Interviewer: The target is a bacterial insertion element IS402-like domain-containing protein, possibly just one domain of it: MTRKAYDTDLTDQEWAHLESYFSKHRTYKWSKRELVNATLYITKTGCQWRMLPHDFPPYPTVWSFFRRAKESGLWDTILTELVKKSD

The starting design is a 77-residue minibinder: SKLFIFLLLLFLNGNFRIIGADSDDSDDESSMSALRAARKNAKKSKKKMRKFLRKKFPDFSDKKIDKIVKKIVKFLQ

Predicted starting complex, target first:
Amino acid sequence: MTRKAYDTDLTDQEWAHLESYFSKHRTYKWSKRELVNATLYITKTGCQWRMLPHDFPPYPTVWSFFRRAKESGLWDTILTELVKKSD
Amino acid sequence: SKLFIFLLLLFLNGNFRIIGADSDDSDDESSMSALRAARKNAKKSKKKMRKFLRKKFPDFSDKKIDKIVKKIVKFLQ
């Protein structure tokens, strides 16, 4: 089951690099991959949260996910590790 | 790679006051507002991006920093 594809969607390879940084509690209604996809969409387009296409998770859910990851320093951790490993 | 640039933009968005010099009243909206301001004012934002990247990654050469900044600006269009 797939939604409309966007240019900002993670590839399987990109998701594999990120998967371990996110919680393994998979009882959530919304996949972490889709929450990250929505975050990337908003980052690229610069749209308001309320303008997030409805084929992504609900924007309040994406907003809460983004904020929790920001407050915990998760985005900084991921960026630092990927930058250190990139040429 | 697309992922590296997206994560850098997410990080910069989380530190919204580094790129967007204009003040914002809403915390949650001001993170995305800072990114939108950077899109509109790319020339001023390049200087702030270089400053941030040199501070964050002091081991990177100026050439590498400039390459990253150019990629971010091109990605933001």
């Amino acid at each position: 089951m797939t939604r409309k594809a966007y240019d900002t969607d993670l590839t399987d390879q990109e998701w594999a690099h990120l998967e371990s940084y996110f919680s393994k509690h998979r009882t959530y209604k919304w996949s972490k991959r889709e929450l990250v996809n929505a975050t990337l969409y908003i980052t690229k387009t610069g749209c308001q949260w309320r303008m997030l296409p409805h084929d992504f998770p609900p924007y309040p859910t994406v907003w809460s996910f983004f904020r929790r990851a920001k407050e915990s320093g998760l985005w900084d951790t991921i960026l630092t590790e990927l930058v250190k490993k990139s040429d | 790679s697309k992922l590296f640039i997206f994560l850098l933009l997410l990080f910069l968005n989380g530190n919204f006051r580094i790129i967007g010099a204009d003040s914002d009243d809403s915390d949650d909206e001001s993170s995305m507002s800072a990114l939108r301001a950077a899109r509109k004012n790319a020339k001023k934002s390049k200087k702030k991006m270089r400053k941030f990247l040199r501070k964050k990654f002091p081991d990177f050469s100026d050439k590498k920093i400039d390459k990253i900044v150019k990629k971010i600006v091109k990605f933001l269009q």

How does it sit?

Designer: Its first helix lays hydrophobic side chains against the target's Leu18, Leu40, Trp75, Leu79 and Leu82. At that helix's start, binder Lys2 reaches the backbone of target Asp7 and Asp9, while the second helix grips the target around Lys44 and Gly46. All structures and effects here come from computation, with nothing measured experimentally. Each mutant is compared with the parent sequence, the best binder so far.

Interviewer: What does Lys2→Arg + Leu35→Thr + Phe75→Met do?

Designer: Besides those backbone bonds, Lys2 touches target Glu14. Leu35 rests on target Thr43, and Phe75 on Lys44. Predicted binding is stronger, so this becomes the parent. The pose shifts: Arg2 adds a salt bridge to Glu14, Thr35 hydrogen-bonds to the Thr43 backbone, and Met75 only grazes Lys44. The new polar links plausibly help.

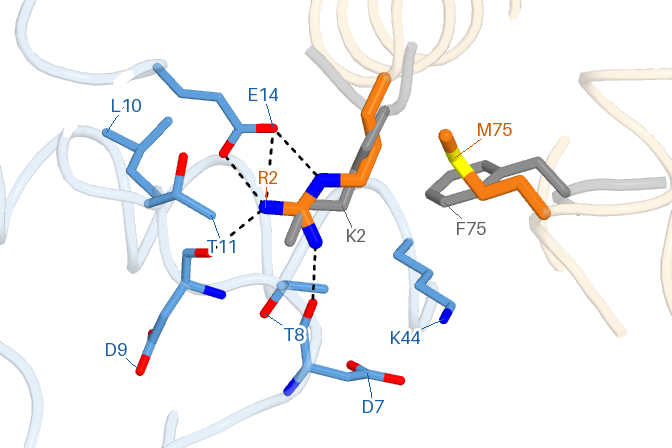
Lys2→Arg and Phe75→Met near target Asp7, Asp9, Glu14 and Lys44, with old side chains gray, new ones orange and target residues blue. The close-ups each come from a single predicted structure, whose polar contacts are dashed; the text follows the consensus of the predictions, so the two can differ.

Interviewer: And Phe4→Ile + Ser31→Glu + Phe57→Pro?

Designer: Both phenylalanines cover target Leu79 and Val83, while Ser31 brushes Cys47 and Trp49. The mutant is far inferior by the score, with no reliable placement. Taking both rings off one hydrophobic patch may be responsible.

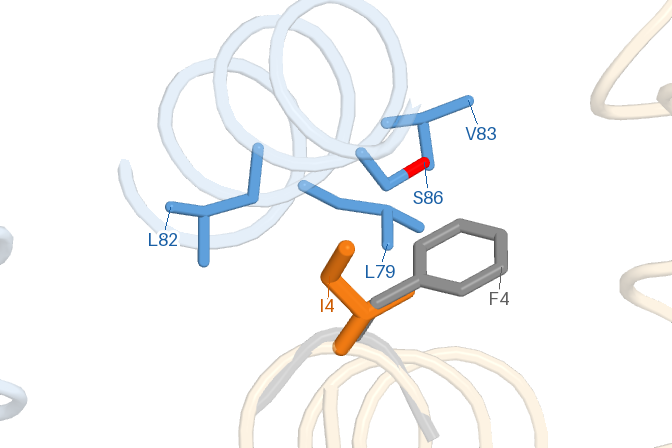
Phe4→Ile beside target Leu79, Leu82 and Val83.

Interviewer: What about Asn15→Glu + Phe16→Leu?

Designer: Asn15 skims target Lys70, and Phe16 has no stable partner. Predicted binding is essentially unchanged, and the parent stays. Neither new residue holds a contact, suggesting this loop contributes little.

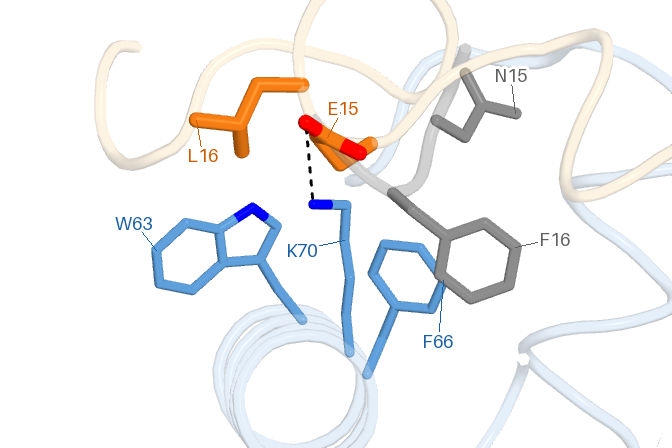
Asn15→Glu and Phe16→Leu near target Trp63, Phe66 and Lys70, with the old binder overlaid on the new pose.

Interviewer: How does Leu3→Met + Leu76→Asn fare?

Designer: Leu3 nestles against target Glu14, Leu18 and Leu82, and Leu76 lightly touches Lys44. Predicted binding is much weaker, and the pose becomes uncertain. Methionine may fit less snugly, or polar asparagine may unsettle the binder's last helix.

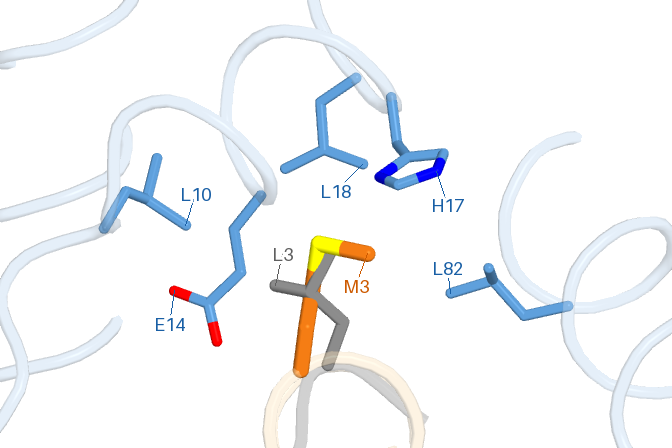
Leu3→Met among target Glu14, Leu18 and Leu82.

Interviewer: Take Leu8→Ala + Asp28→Glu.

Designer: Leu8 leans on target Leu79, while Asp28 has no lasting contact in this parent. The pair is predicted to boost binding and is carried forward. Ala8 barely reaches Leu79, and Glu28 barely reaches Trp49. That explains little, though binder Met32 gains target Phe66 and Met75 settles onto Lys44.

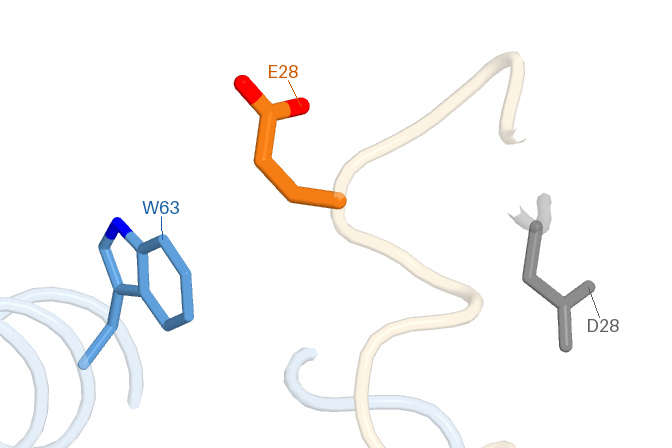
Asp28→Glu near target Trp63, with the old binder overlaid on the new pose.

Interviewer: What happens with Phe4→Thr + Arg39→Tyr + Lys56→Met?

Designer: Phe4 covers target Leu79 and Val83, Arg39 bonds to the Lys44 backbone, and Lys56 pairs with Asp76. Predicted binding is far weaker, with no trustworthy pose. Hydrophobic cover, a hydrogen bond and a salt bridge are all at stake, so the cause is unclear.

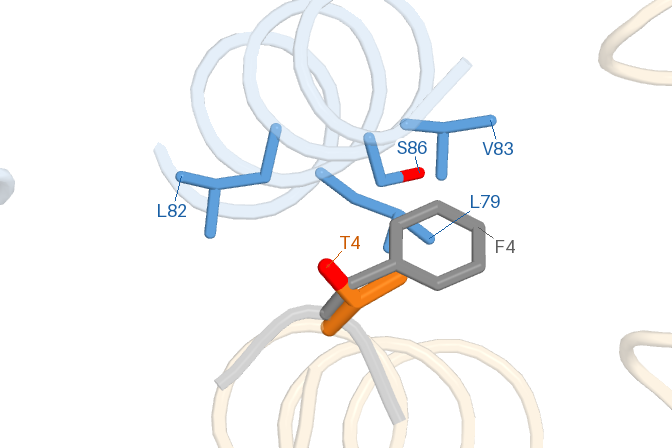
Phe4→Thr beside target Leu79, Leu82 and Val83.

Interviewer: And Leu9→Met + Leu76→Phe?

Designer: The leucines lie against target Thr43 and Lys44, respectively. This mutant is inferior by the score. Met9 keeps Thr43, but Phe76 only brushes Thr43 and Lys44, so the ring may fit poorly.

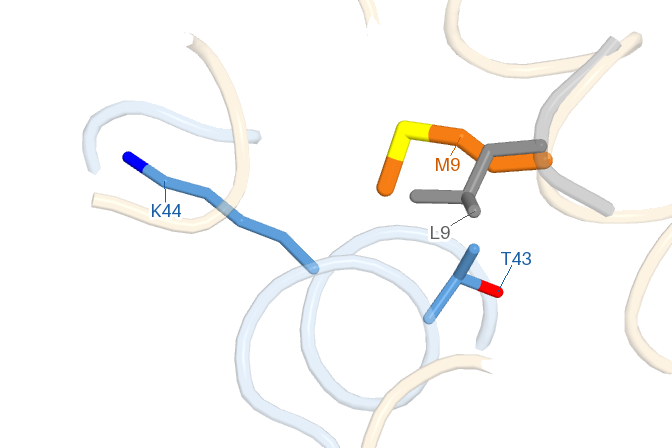
Leu9→Met beside target Thr43 and Lys44.

Interviewer: What about Phe4→Leu + Leu10→Ile?

Designer: Phe4 sits on target Leu79 and Val83, and Leu10 meets Thr39, Thr43, Phe66 and Trp75. Predicted binding is stronger, giving a new parent. Leu4 trades Leu79 for Leu82, Ile10 adds Leu40, and binder Arg39 gains a bond to the target's Thr45 backbone. Both replacements stay hydrophobic, so the gain probably comes from shape.

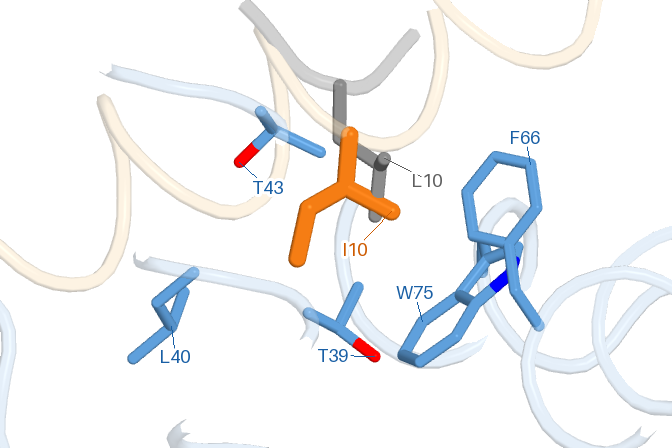
Leu10→Ile among target Thr39, Leu40, Thr43, Phe66 and Trp75.

Interviewer: How about Met32→Leu + Thr35→Glu + Lys64→Arg?

Designer: Met32 reaches target Ile42, Thr43, Gly46, Trp49 and Phe66. Thr35 bonds to the Thr43 backbone, and Lys64 engages Val83, Ser86 and Asp87. The set is predicted to diminish binding sharply. The pose shifts, Leu32 loses its hold, and Glu35 and Arg64 merely graze Thr45 and Asp87. Even conservative swaps may lack the right geometry here.

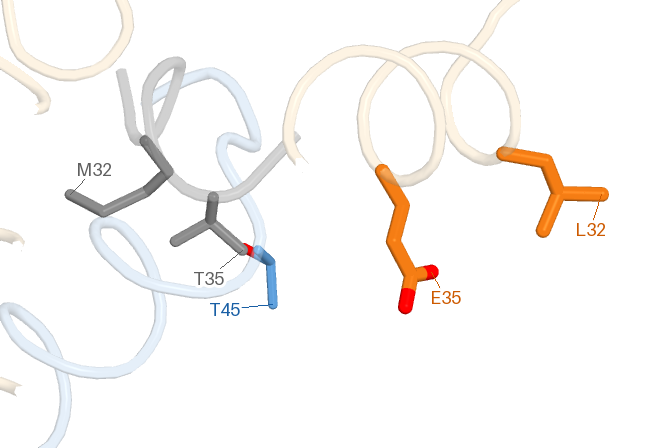
Met32→Leu and Thr35→Glu near target Thr45, with the old binder overlaid on the new pose.

Interviewer: What does Arg2→Tyr + Phe60→Val do?

Designer: Arg2 links target Asp7, Asp9 and Glu14, while Phe60 spans Leu79, Thr80 and Val83. By the score, the mutant is far inferior. In a shifted pose, Tyr2 has no steady partner and Val60 keeps only Val83. Lost charge and lost bulk could both matter.

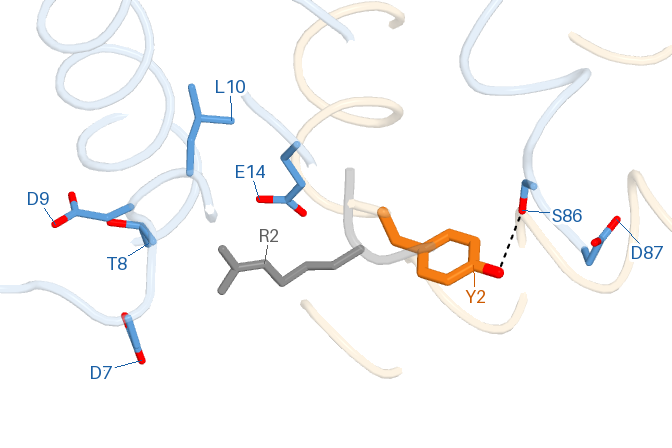
Arg2→Tyr near target Asp7, Asp9 and Glu14.

Interviewer: And Arg2→His + Asn13→Gly + Phe57→Leu?

Designer: Arg2 holds that acidic patch, Asn13 skims target Thr43 and Phe66, and Phe57 rests on Asp76 and Leu79. Predicted binding is much weaker. The binder shifts, His2 hardly reaches Glu14, Gly13 holds nothing, and Leu57 moves to Thr80 and Lys84. Histidine is short and mostly neutral, and glycine may loosen the helix.

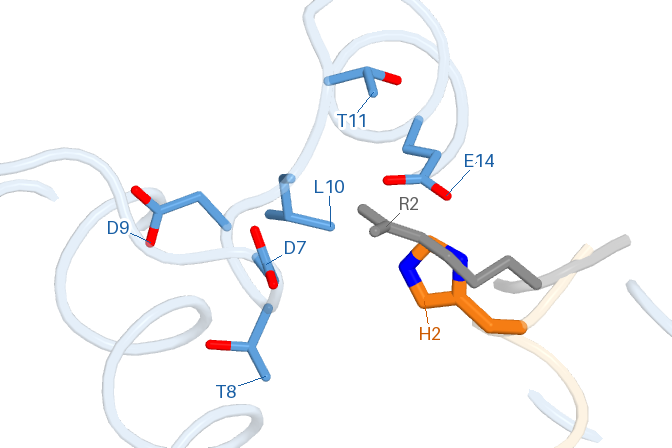
Arg2→His near target Asp7, Asp9 and Glu14.

Interviewer: Consider Arg2→Trp + Leu3→Arg + Glu29→Asn.

Designer: Arg2 has the same partners, Leu3 meets target Glu14, Leu18 and Leu82, and Glu29 pairs with Arg50. This is predicted to diminish binding greatly. In a different pose, Trp2 lies on Ser86 and Asn29 brushes Gln48. Arg3 takes over the Glu14 salt bridge and bonds to the Thr8 and Asp9 backbone, but that apparently cannot offset the lost contacts.

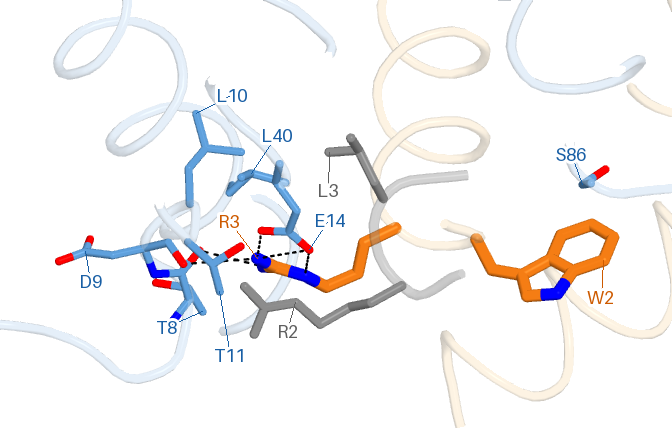
Arg2→Trp and Leu3→Arg near target Thr8, Asp9, Glu14 and Ser86.

Interviewer: What about Leu9→Asp + Lys64→Val?

Designer: Leu9 now only grazes target Thr43 and Lys44. Lys64 touches Val83, hydrogen-bonds to Ser86 and pairs with Asp87. Predicted binding is far weaker, and no dependable pose emerges. Valine cannot make those polar links, and aspartate may be costly in a hydrophobic helix.

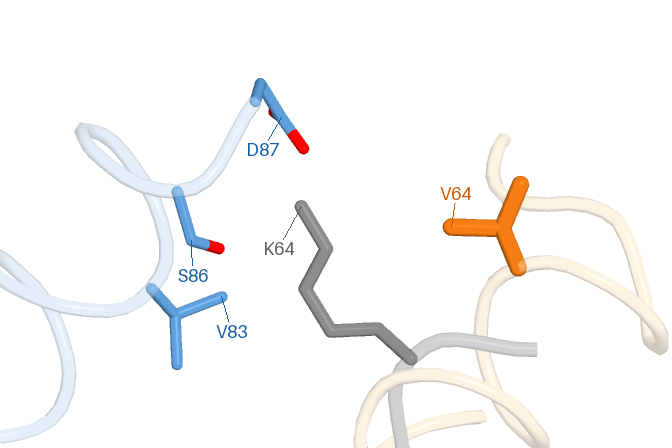
Lys64→Val near target Val83, Ser86 and Asp87, with the mutant overlaid on the earlier pose.

Interviewer: How does Phe6→Trp + Met32→Tyr + Met75→Ala fare?

Designer: Phe6 contacts target Thr8, Leu40 and Lys44, Met32 lies between Ile42, Trp49 and Phe66, and Met75 rests on Lys44. The result is greatly inferior by the score. Trp6 keeps only Leu40, Tyr32 loses Gly46 and Phe66, and Ala75 scarcely reaches Lys44. The larger, stiffer side chains may not seat properly.

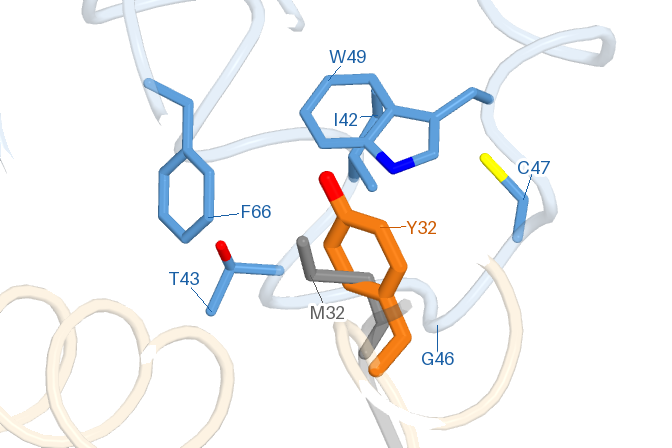
Met32→Tyr among target Ile42, Thr43, Trp49 and Phe66.

Interviewer: And Leu7→Phe + Phe11→Val + Gly14→Ile?

Designer: Leu7 touches target Trp75, Ile78 and Leu82, Phe11 touches Asp76 and Leu79, and Gly14 makes a backbone hydrogen bond to Lys70. The mutations are predicted to boost binding, and this becomes the parent. Phe7 adds Leu18, Val11 meets Trp75 and Leu79, and Ile14 packs against Phe66, Lys70 and Trp75. Together they probably enclose Trp75 better.

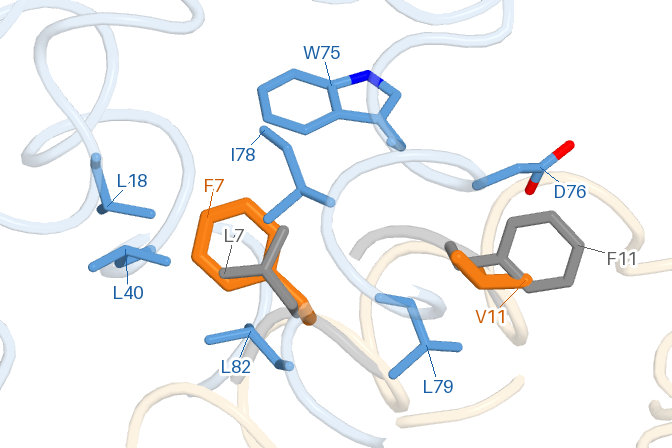
Leu7→Phe and Phe11→Val near target Leu18, Trp75, Leu79 and Leu82.

Interviewer: What happens with Ala8→Leu + Ile10→Leu + Met75→Asp?

Designer: Ala8 now touches target Leu79, Ile10 meets Thr39, Thr43 and Trp75, and Met75 lies along Lys44. Predicted binding is much weaker. Leu8 gains no partner, Leu10 trades Thr39 for Phe66, and Asp75 barely meets Lys44 despite the opposite charge. Binder Phe60 also loses target Leu79 and Thr80, suggesting disturbed packing.

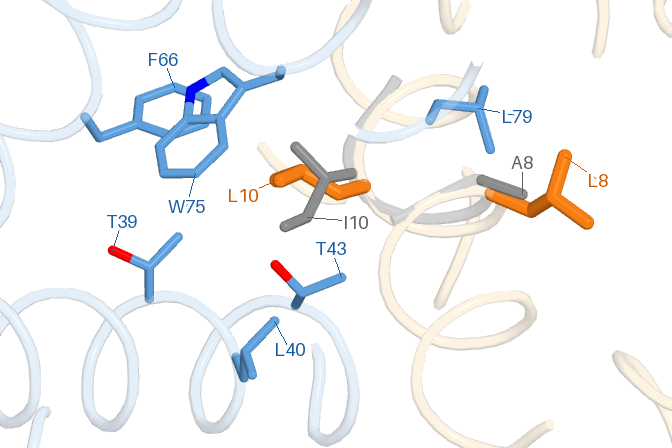
Ala8→Leu and Ile10→Leu near target Thr39, Thr43, Phe66, Trp75 and Leu79.

Interviewer: Take Leu9→Phe + Arg39→Ile + Phe60→Tyr.

Designer: Leu9 touches target Thr43, Arg39 bonds to the Lys44 and Thr45 backbone, and Phe60 spans Leu79, Thr80 and Val83. The score rates this far inferior. Phe9 keeps Thr43, but Ile39, with no side-chain donor, loses contact. Tyr60 bonds to the Val83 backbone while leaving Leu79 and Thr80, probably a poor exchange.

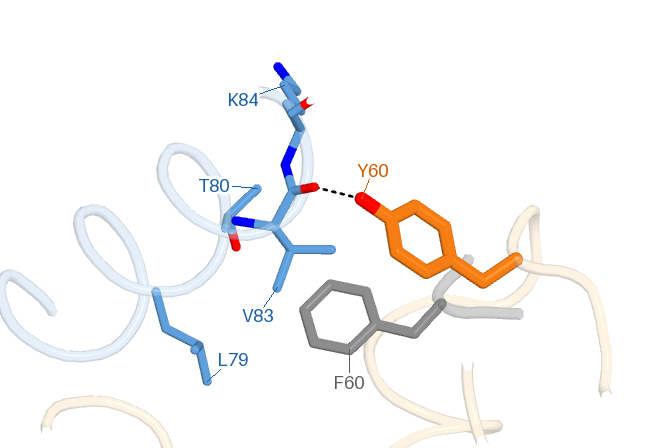
Phe60→Tyr beside target Leu79, Thr80 and Val83.

Interviewer: What about Arg2→Tyr + Leu4→Phe + Met32→Arg?

Designer: Arg2 holds the acidic patch, Leu4 covers target Leu82 and Val83, and Met32 occupies its site by Trp49. Predicted binding is far weaker. Phe4 adds Leu79, but Tyr2 makes only glancing contacts and Arg32 keeps just Gly46. A charge probably suits that largely hydrophobic site badly.

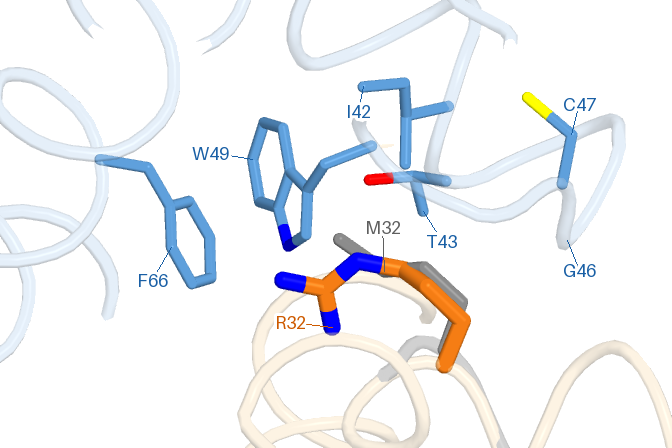
Met32→Arg near target Ile42, Gly46, Trp49 and Phe66.

Interviewer: And Arg2→Gln + Leu4→Phe + Leu76→Glu?

Designer: Arg2 and Leu4 sit as before, and Leu76 lies against target Lys44. These are predicted to diminish binding heavily. Phe4 again adds Leu79, but Gln2 only brushes Asp7 and Glu76 finds no stable partner. Neutral glutamine cannot supply the Glu14 salt bridge, which is likely part of the cost.

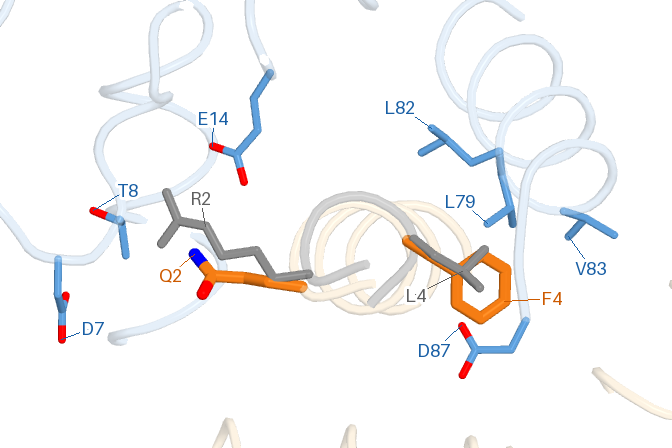
Arg2→Gln and Leu4→Phe near target Asp7, Glu14, Leu79, Leu82 and Val83.

Interviewer: Which design comes out best overall?

Designer: The parent carrying Lys2→Arg + Phe4→Leu + Leu7→Phe + Leu8→Ala + Leu10→Ile + Phe11→Val + Gly14→Ile + Asp28→Glu + Leu35→Thr + Phe75→Met. Its predicted binding is far stronger than the starting design's, and its interface is confidently modelled.

Its sequence is: SRLLIFFALIVLNINFRIIGADSDDSDEESSMSATRAARKNAKKSKKKMRKFLRKKFPDFSDKKIDKIVKKIVKMLQ

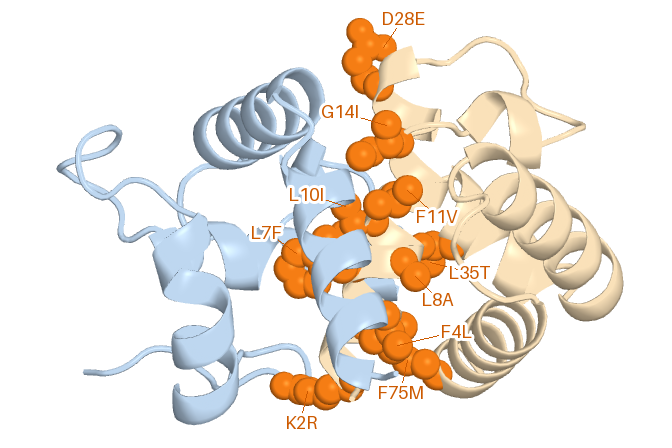
The final complex, with the target pale blue, the binder pale orange and side chains differing from the start as orange spheres.

Interviewer: So what does this target want from a binder?

Designer: The mutations came in groups, so individual preferences are inferences. The predictions favor a closely fitted hydrophobic first helix: leucines at binder positions 3 and 4, phenylalanines at 6 and 7, a small residue at 8, and branched aliphatics at 10, 11 and 14. These cover the target's Leu18, Leu40, Trp75, Leu79 and Leu82. Binder Phe57 and Phe60 extend that cover around target Leu79, flexible Met32 fits by target Trp49, and Met75 and Leu76 flank target Lys44.

Around this core, they favor polar anchors. Binder Arg2 serves target Asp7, Asp9 and Glu14, while Thr35, Arg36 and Arg39 bond to the target backbone from Thr43 to Gly46. Binder Lys56 and Lys64 pair with target Asp76 and Asp87.

They disfavor replacing Arg2 with a neutral residue, swapping out Met32 or Phe60, removing the other basic anchors, and putting charges at hydrophobic positions. That includes acids at 75 and 76, even with the target's lysine close by.